Target, a DnaA/Hda family protein from Lactobacillaceae (possibly a single domain): MMNNDHLKMILVRGENYEFRERLINQAFDTGVTIVEVEQFMEDYEASQRGGQVGAQKFKDRYDDYDVLVIENLEQLAGNRAKLQEKLFDRVYARSHAGKLTVLSGNAAFIIAGESEEYLQMLSLGKNIFVG

Starting design, an 88-residue minibinder: MKLRLEEVELYEDEDGELMVILIIKGDPTLKQILRIADVIEEIPGVRNAEYNVKKDGIVTVQFAVDDKKTAEEVVKKLQELLDDPEFQ

Computed backbone of the complex, before any changes:
Amino acid sequence: MMNNDHLKMILVRGENYEFRERLINQAFDTGVTIVEVEQFMEDYEASQRGGQVGAQKFKDRYDDYDVLVIENLEQLAGNRAKLQEKLFDRVYARSHAGKLTVLSGNAAFIIAGESEEYLQMLSLGKNIFVG
Amino acid sequence: MKLRLEEVELYEDEDGELMVILIIKGDPTLKQILRIADVIEEIPGVRNAEYNVKKDGIVTVQFAVDDKKTAEEVVKKLQELLDDPEFQ
């Protein structure tokens, strides 16, 4: 049985973007890659146009980052279940490889009713409110 | 700056649930906060831990506990971590 409650991920939540980024950057001297969630969505869409090769390049790229930070996660809110699931897939793969993913955004980015695995990830993750 | 457990408050909320507030000072890094969180959350009887990080380097931790002994165990384990020179 697969258990999602030990994923290597954290949520950093607060309205002040500059404070979130400062805290994150100070914690990780090297190896941090910050990707806006809108860029993640664009990269996923581009990967679909590349077939299996494109899809594999997308996975390899996102899984290879030492520490991956996804910023402004609230923009993935709402009726975006497929993209939510794709982000979950990357967090899961990275966690299995021992790599940390940081999900960062404002405090109100709880996503209701879209992707069950993504919502379970968010509910079980460590929540750090900054502020 | 050296991390310190500055305050421990134990109170009962309006539903009768036993709550703990911890004030930690010393401007901990996110890594240190995550280590602190691991120590607190692995103690049986701790529920619903929340971590609030302020720009002045103060972290407020709130959680529910089953009884006073659980709260005492959290404080003991946290102080052991804070006293560990490899952690500081």

The site comprises a target strand running from Lys126 to Val130, neighboring Ile10, and a helical surface bearing Phe19, Leu23, Ile24 and Ala27. Helix 1 of the binder sets Leu30 and Leu34 against the nonpolar part, while its Ala37, Asp38 and Glu41 meet target Lys126. Binder strand 3 makes backbone hydrogen bonds to the target through Tyr51 and Val53, and Lys55 in the following loop rests on target Phe19. All structures and binding outcomes here are computed, and none has been measured.

Candidate 1 combines Leu30Tyr with Lys55Gln and is strongly disfavored by the calculation. In the starting design, Leu30 sits among target Ile10, Leu23, Ile24, Ala27 and Ile128, and Lys55 lies against Phe19. The variant has no reliable bound arrangement. A large ring with a polar hydroxyl may fit poorly among those aliphatic side chains, although the two replacements cannot be separated.

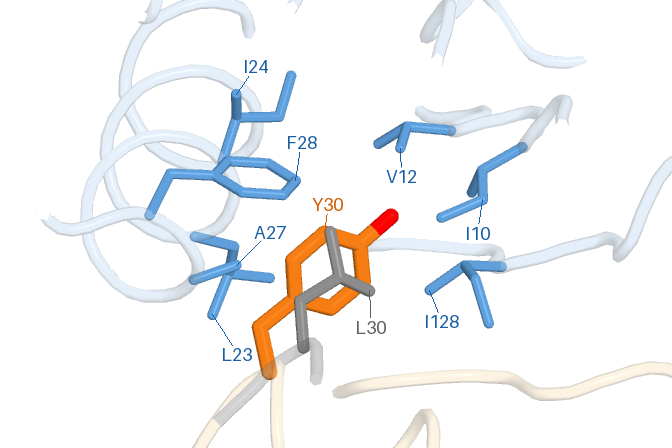
Leu30Tyr near target Ile10, Leu23, Ile24, Ala27 and Ile128, with the old side chain gray, the new one orange and target residues blue. Here and below, any dashes link polar atoms that lie close in one sampled model; the text follows the consensus of the predictions, so the two can differ.

Candidate 2 carries Ile33Ser alone, and the calculation strongly disfavors it. Ile33 of helix 1 only grazes target Ile128, yet with serine the binder cannot be placed with confidence. So small a contact hardly explains the result. The isoleucine may instead support the binder's own packing, which a small polar residue would do poorly.

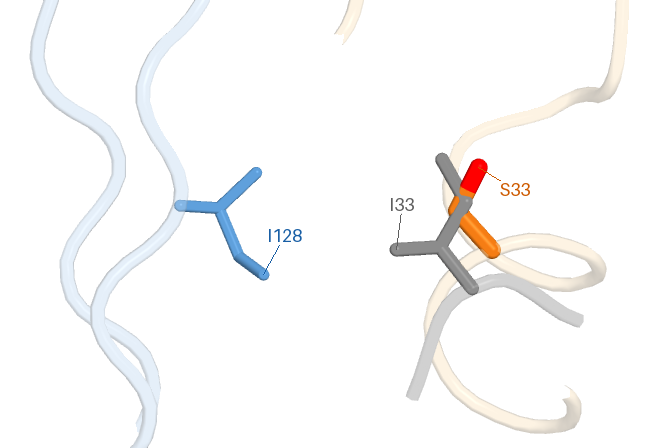
Ile33Ser beside target Ile128.

Candidate 3, Leu34His with Glu41Leu, is disfavored. Leu34 contacts target Ile10 and Ile128, and Glu41 forms a salt bridge with Lys126. The variant's placement is uncertain. Either replacement could be responsible, since one brings a polar ring to a nonpolar surface and the other removes the charge that pairs with the lysine.

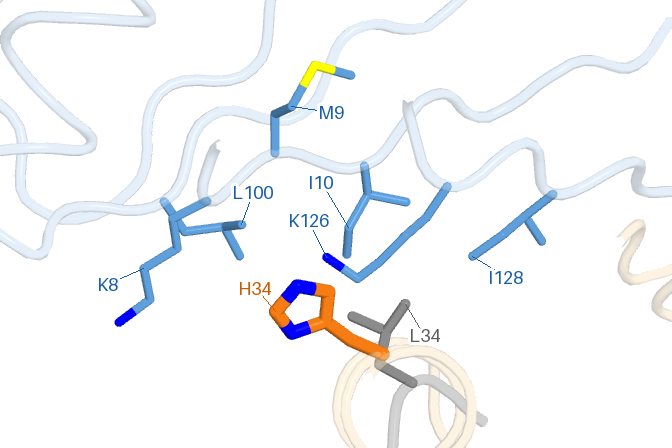
Leu34His with target Ile10, Leu100, Lys126 and Ile128.

Candidate 4 pairs Lys31Leu with Asn52Ile and leaves the calculated outcome essentially unchanged. In helix 1, Lys31 only brushes target Ala27, whereas leucine lies against both Ala27 and Phe28. In strand 3, residue 52 stays at the margin of target Phe129. The added nonpolar contact brings no net gain, and the starting design is retained.

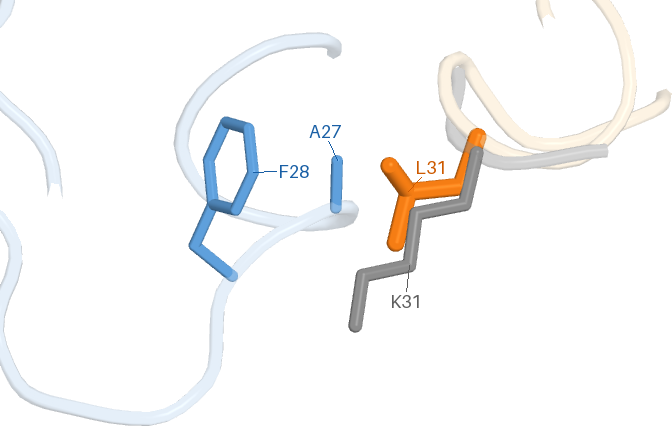
Lys31Leu next to target Ala27 and Phe28.

Candidate 5 introduces Gln32His and Val53Ile and is favored by the calculation. Residue 32 has no persistent target contact as either glutamine or histidine. Ile53 keeps the backbone hydrogen bonds to target Phe129 and Gly131 and the contact with Val130, and it also reaches Leu23 and Ile128. Isoleucine shares valine's suitability for a strand, and its extra carbon plausibly fills nonpolar space, though it is not tested separately. Both replacements are carried forward in the new best design so far.

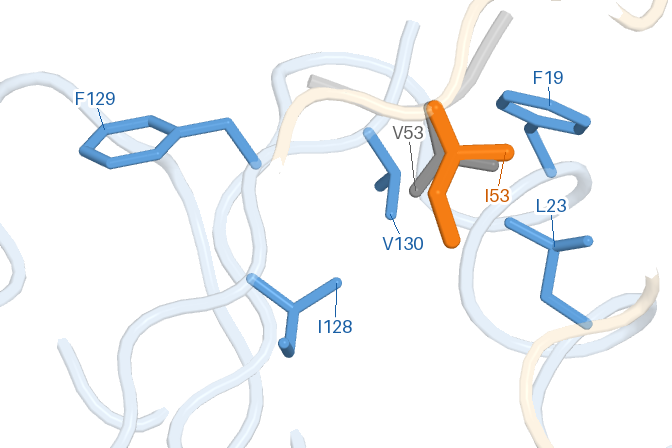
Val53Ile among target Phe19, Leu23, Ile128, Phe129 and Val130.

In candidate 6, Leu30Val and Lys54Arg together are strongly disfavored. In the best design so far, Leu30 contacts target Ile24, Ala27 and Ile128, while Lys54 of strand 3 just reaches Phe19. No dependable complex emerges for the variant. Because arginine preserves the charge at a peripheral position, the likelier cause is valine, which is shorter than leucine and less suited to a helix.

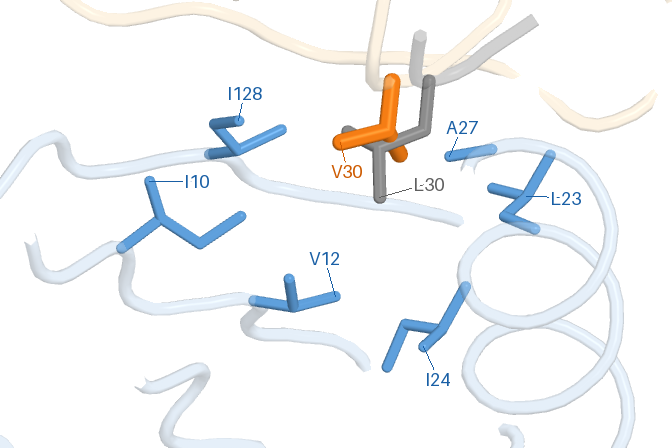
Leu30Val with target Ile10, Val12, Leu23, Ile24, Ala27 and Ile128.

Candidate 7 makes the replacements Leu30Met and Lys54Asn, which the calculation disfavors. Met30 retains target Ala27 and Ile128 but exchanges Ile24 for Val12, and Asn54 only skims Phe19 and Gly131. Binder Ile53 also loses its contact with Ile128. The flexible, unbranched methionine may fill this space differently enough to disturb nearby packing, although Asn54 could contribute.

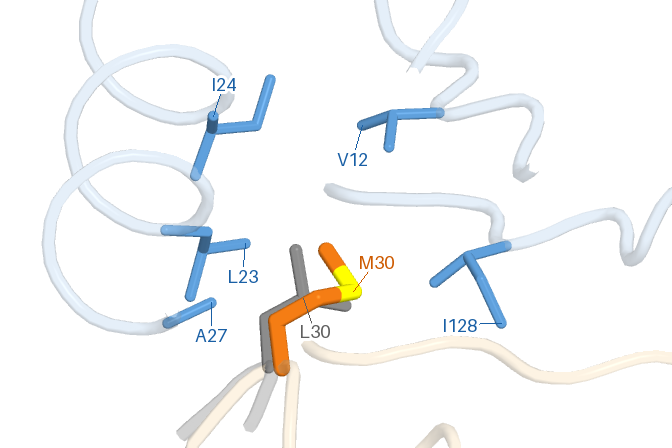
Leu30Met with target Val12, Leu23, Ile24, Ala27 and Ile128.

Candidate 8, with Leu30Ala and Leu34Asp, is strongly disfavored. It removes the leucine that meets target Ile24, Ala27 and Ile128 along with the one that meets Ile10, and its binding geometry is unresolved. Alanine would be expected to leave a cavity, and aspartate to place a charge against a hydrophobic surface.

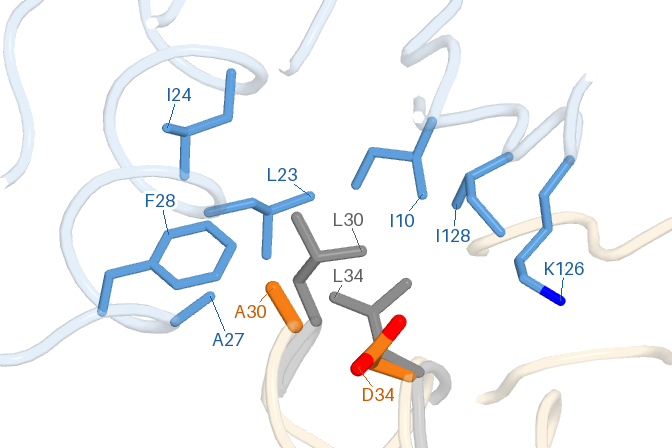
Leu30Ala and Leu34Asp, laid onto the earlier design's pose, near target Ile10, Leu23, Ile24, Ala27, Phe28 and Ile128.

Candidate 9 has the single replacement Lys31Phe and is disfavored by the calculation. In the best design so far, Lys31 rests against target Ala27 and forms a salt bridge with target Asp29. Phenylalanine loses the bridge and makes only glancing contact with Ala27. Since the candidate with leucine here was neutral in the starting background, the ring's poor fit may matter as well as the lost charge.

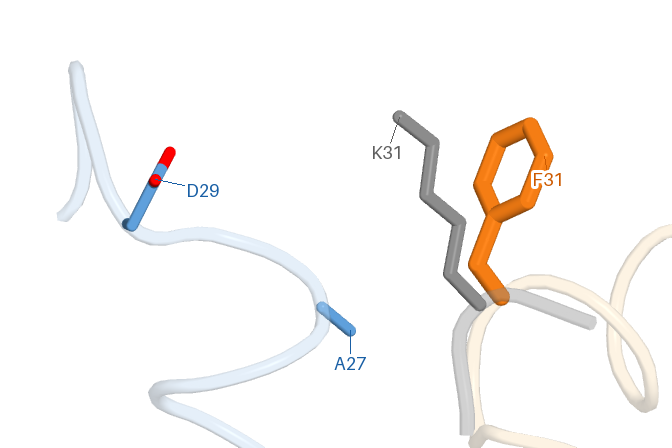
Lys31Phe near target Ala27 and Asp29.

For candidate 10, Lys31Arg with Ala37Arg, the calculation is strongly unfavorable. The original residues contact target Ala27 and Asp29 from position 31 and Lys126 from position 37, and the variant has no credible docked position. Arg31 could in principle still pair with the aspartate. Arg37 is the more suspect, because it brings bulk and positive charge next to a lysine, but it is not tested alone.

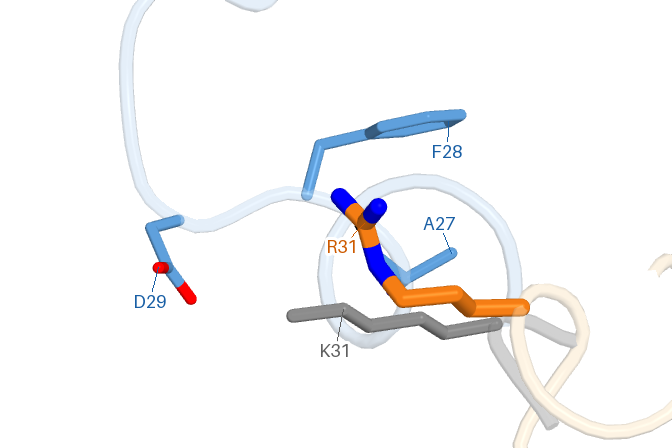
Lys31Arg near target Ala27, Phe28 and Asp29.

Candidate 11, Lys55Val, is neither favored nor disfavored. Valine in this binder loop lies against target Phe19, as lysine does. The contact apparently needs only some aliphatic surface, with no requirement for charge. Lys55 is retained.

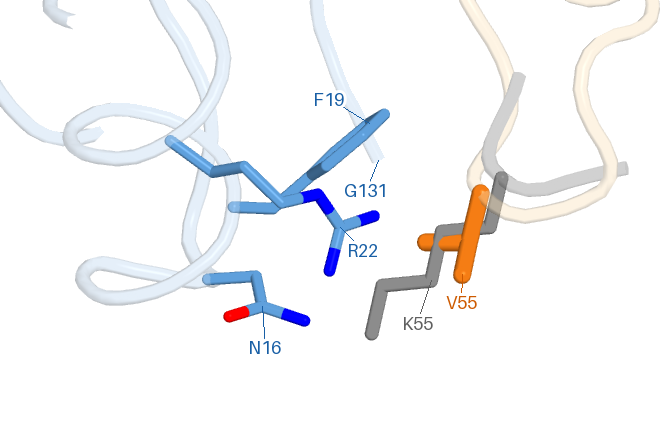
Lys55Val with target Asn16, Phe19, Arg22 and Gly131.

Candidate 12 joins Glu41Trp to Ile53Lys and is disfavored. Trp41 contacts target His6 in place of the salt bridge with Lys126. Lys53 preserves the backbone hydrogen bonds to Phe129 and Gly131 and still meets Leu23, but it loses Ile128 and Val130, while binder Ile33 now leans on Ile128. Strand pairing thus survives, and the cost probably lies in poorer nonpolar packing, the lost salt bridge, or both.

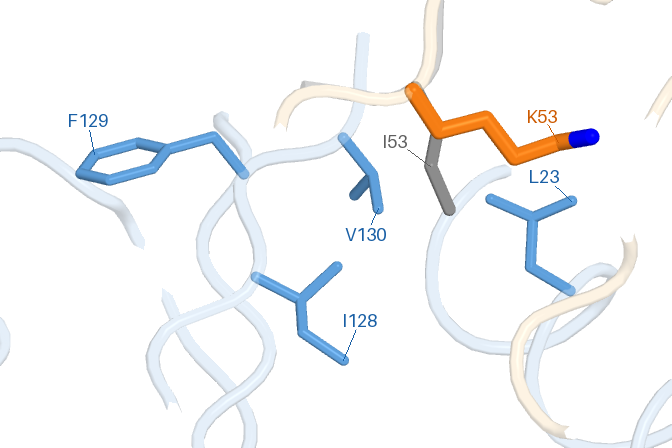
Ile53Lys among target Leu23, Ile128, Phe129 and Val130.

Candidate 13 brings in Leu34Tyr and Tyr51Arg, a pair the calculation strongly disfavors. Leu34 contacts target Ile10, and Tyr51 covers Ile128 while its backbone bonds to Phe129. The variant cannot be positioned reliably. Tyrosine may be too bulky at 34, and arginine at 51 trades an aromatic surface for a positive charge near target Lys126.

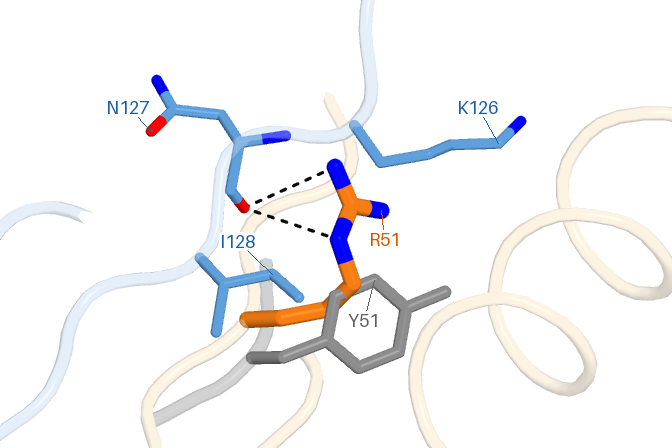
Tyr51Arg beside target Lys126, Asn127 and Ile128.

Candidate 14 contains Leu34Ile and Glu50Val and is favored. Ile34 keeps target Ile10 and adds Phe28. In strand 3, Glu50 has no stable target contact, whereas Val50 lies against Phe129. Binder Tyr51 gains a backbone hydrogen bond to target Asn127, although the salt bridge from Glu41 to Lys126 is lost. Valine's preference for strands may help extend the pairing, and both new residues add nonpolar contact, so the credit cannot be divided. The pair is carried forward.

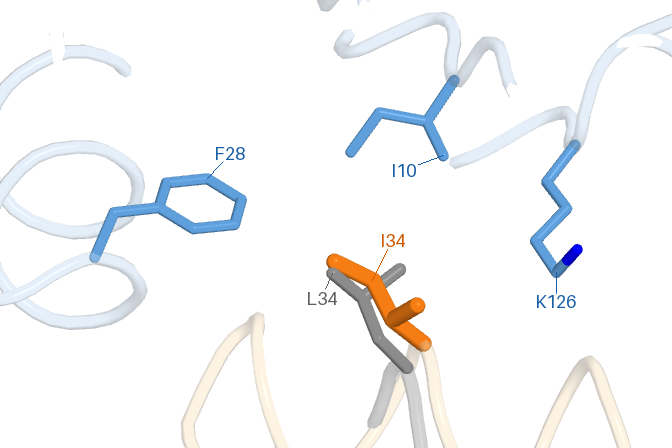
Leu34Ile with target Ile10, Phe28 and Lys126.

Candidate 15 carries Ala37Gly alone, and the calculation favors it. Ala37 presses against target Lys126, which glycine scarcely reaches. Elsewhere, binder Thr29 gains contact with target Ala27, and binder Leu30 and Lys31 both gain Phe28, while Leu30 loses Ile10. Glycine usually destabilizes a helix, but removing the methyl group here may let helix 1 settle differently against the target. This becomes the best design so far.

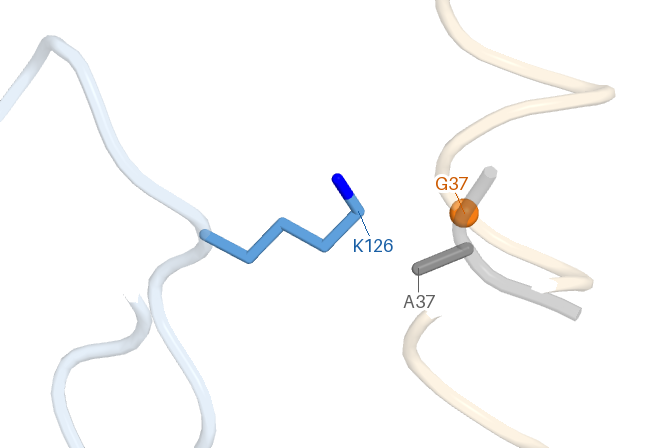
Ala37Gly beside target Lys126.

With candidate 16, Asn52Glu, the calculation registers no appreciable change. Glutamate lies more fully against target Phe129 than asparagine does, but without benefit. Together with the earlier neutral candidate containing Ile52, this suggests a tolerant position at the edge of the interface. Asn52 stays.

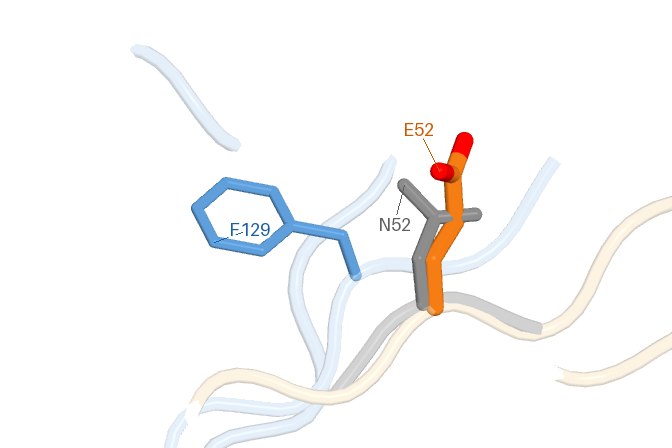
Asn52Glu beside target Phe129.

Candidate 17, Tyr51Phe, is about level with the best design so far. Phenylalanine maintains the contacts with target Lys126 and Ile128 and the backbone hydrogen bonds to Asn127 and Phe129, although binder Leu30 loses Phe28. The hydroxyl therefore appears dispensable. Tyr51 is retained.

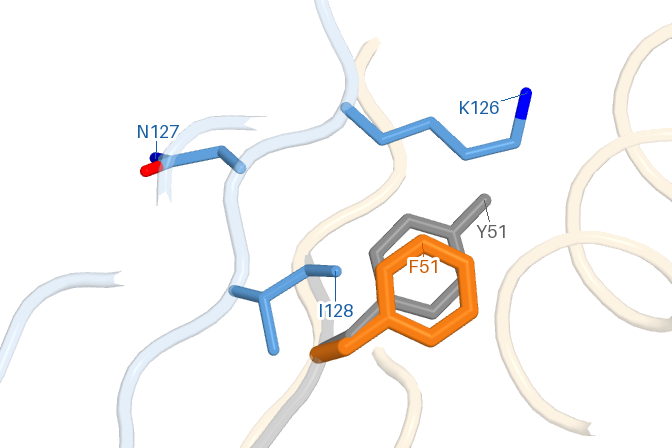
Tyr51Phe beside target Lys126, Asn127 and Ile128.

The best design overall is candidate 15, which carries Gln32His, Leu34Ile, Ala37Gly, Glu50Val and Val53Ile. The calculation strongly favors it over the starting design, and its predicted interface is confident.

Final design: MKLRLEEVELYEDEDGELMVILIIKGDPTLKHIIRIGDVIEEIPGVRNAVYNIKKDGIVTVQFAVDDKKTAEEVVKKLQELLDDPEFQ

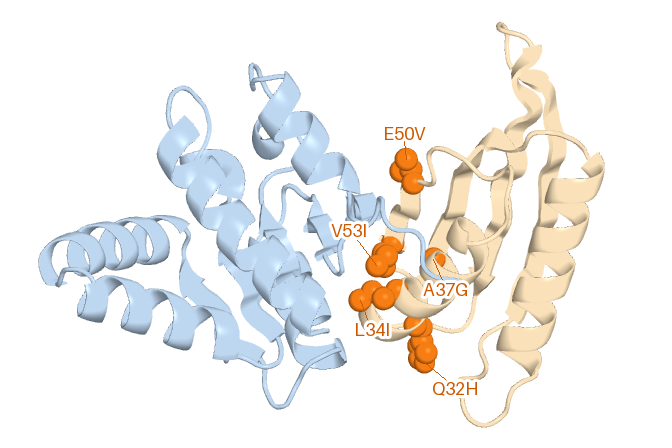
The final complex, with the target pale blue, the binder pale orange and side chains that differ from the start shown as orange spheres.

For this target, the predictions favor a binder that pairs a strand with target Asn127 to Gly131 and covers the adjacent nonpolar surface with a helix. In the final model, binder Leu30 is central, contacting target Val12, Leu23, Ile24, Ala27, Phe28 and Ile128, and Ile34 meets Ile10 and Leu100. Both positions appear to need a medium-sized, branched aliphatic side chain, and Ile33 is best kept. Along the strand, the predictions favor valine at 50 against target Phe129, an aromatic ring at 51 over Lys126 and Ile128, and isoleucine at 53 against Leu23, Ile128 and Val130. Near target Lys126, they favor glycine at 37, with Asp38 and Glu41 both forming salt bridges in the final model. Positions 52 and 55 tolerate some variation.

The clearest replacements to avoid are serine at 33 and phenylalanine at 31, each disfavored on its own. Evidence from paired replacements is less specific, but it argues against exchanging Leu30, placing polar or aromatic residues at 34, removing the acid at 41, or introducing positive charge at 37, 51 or 53.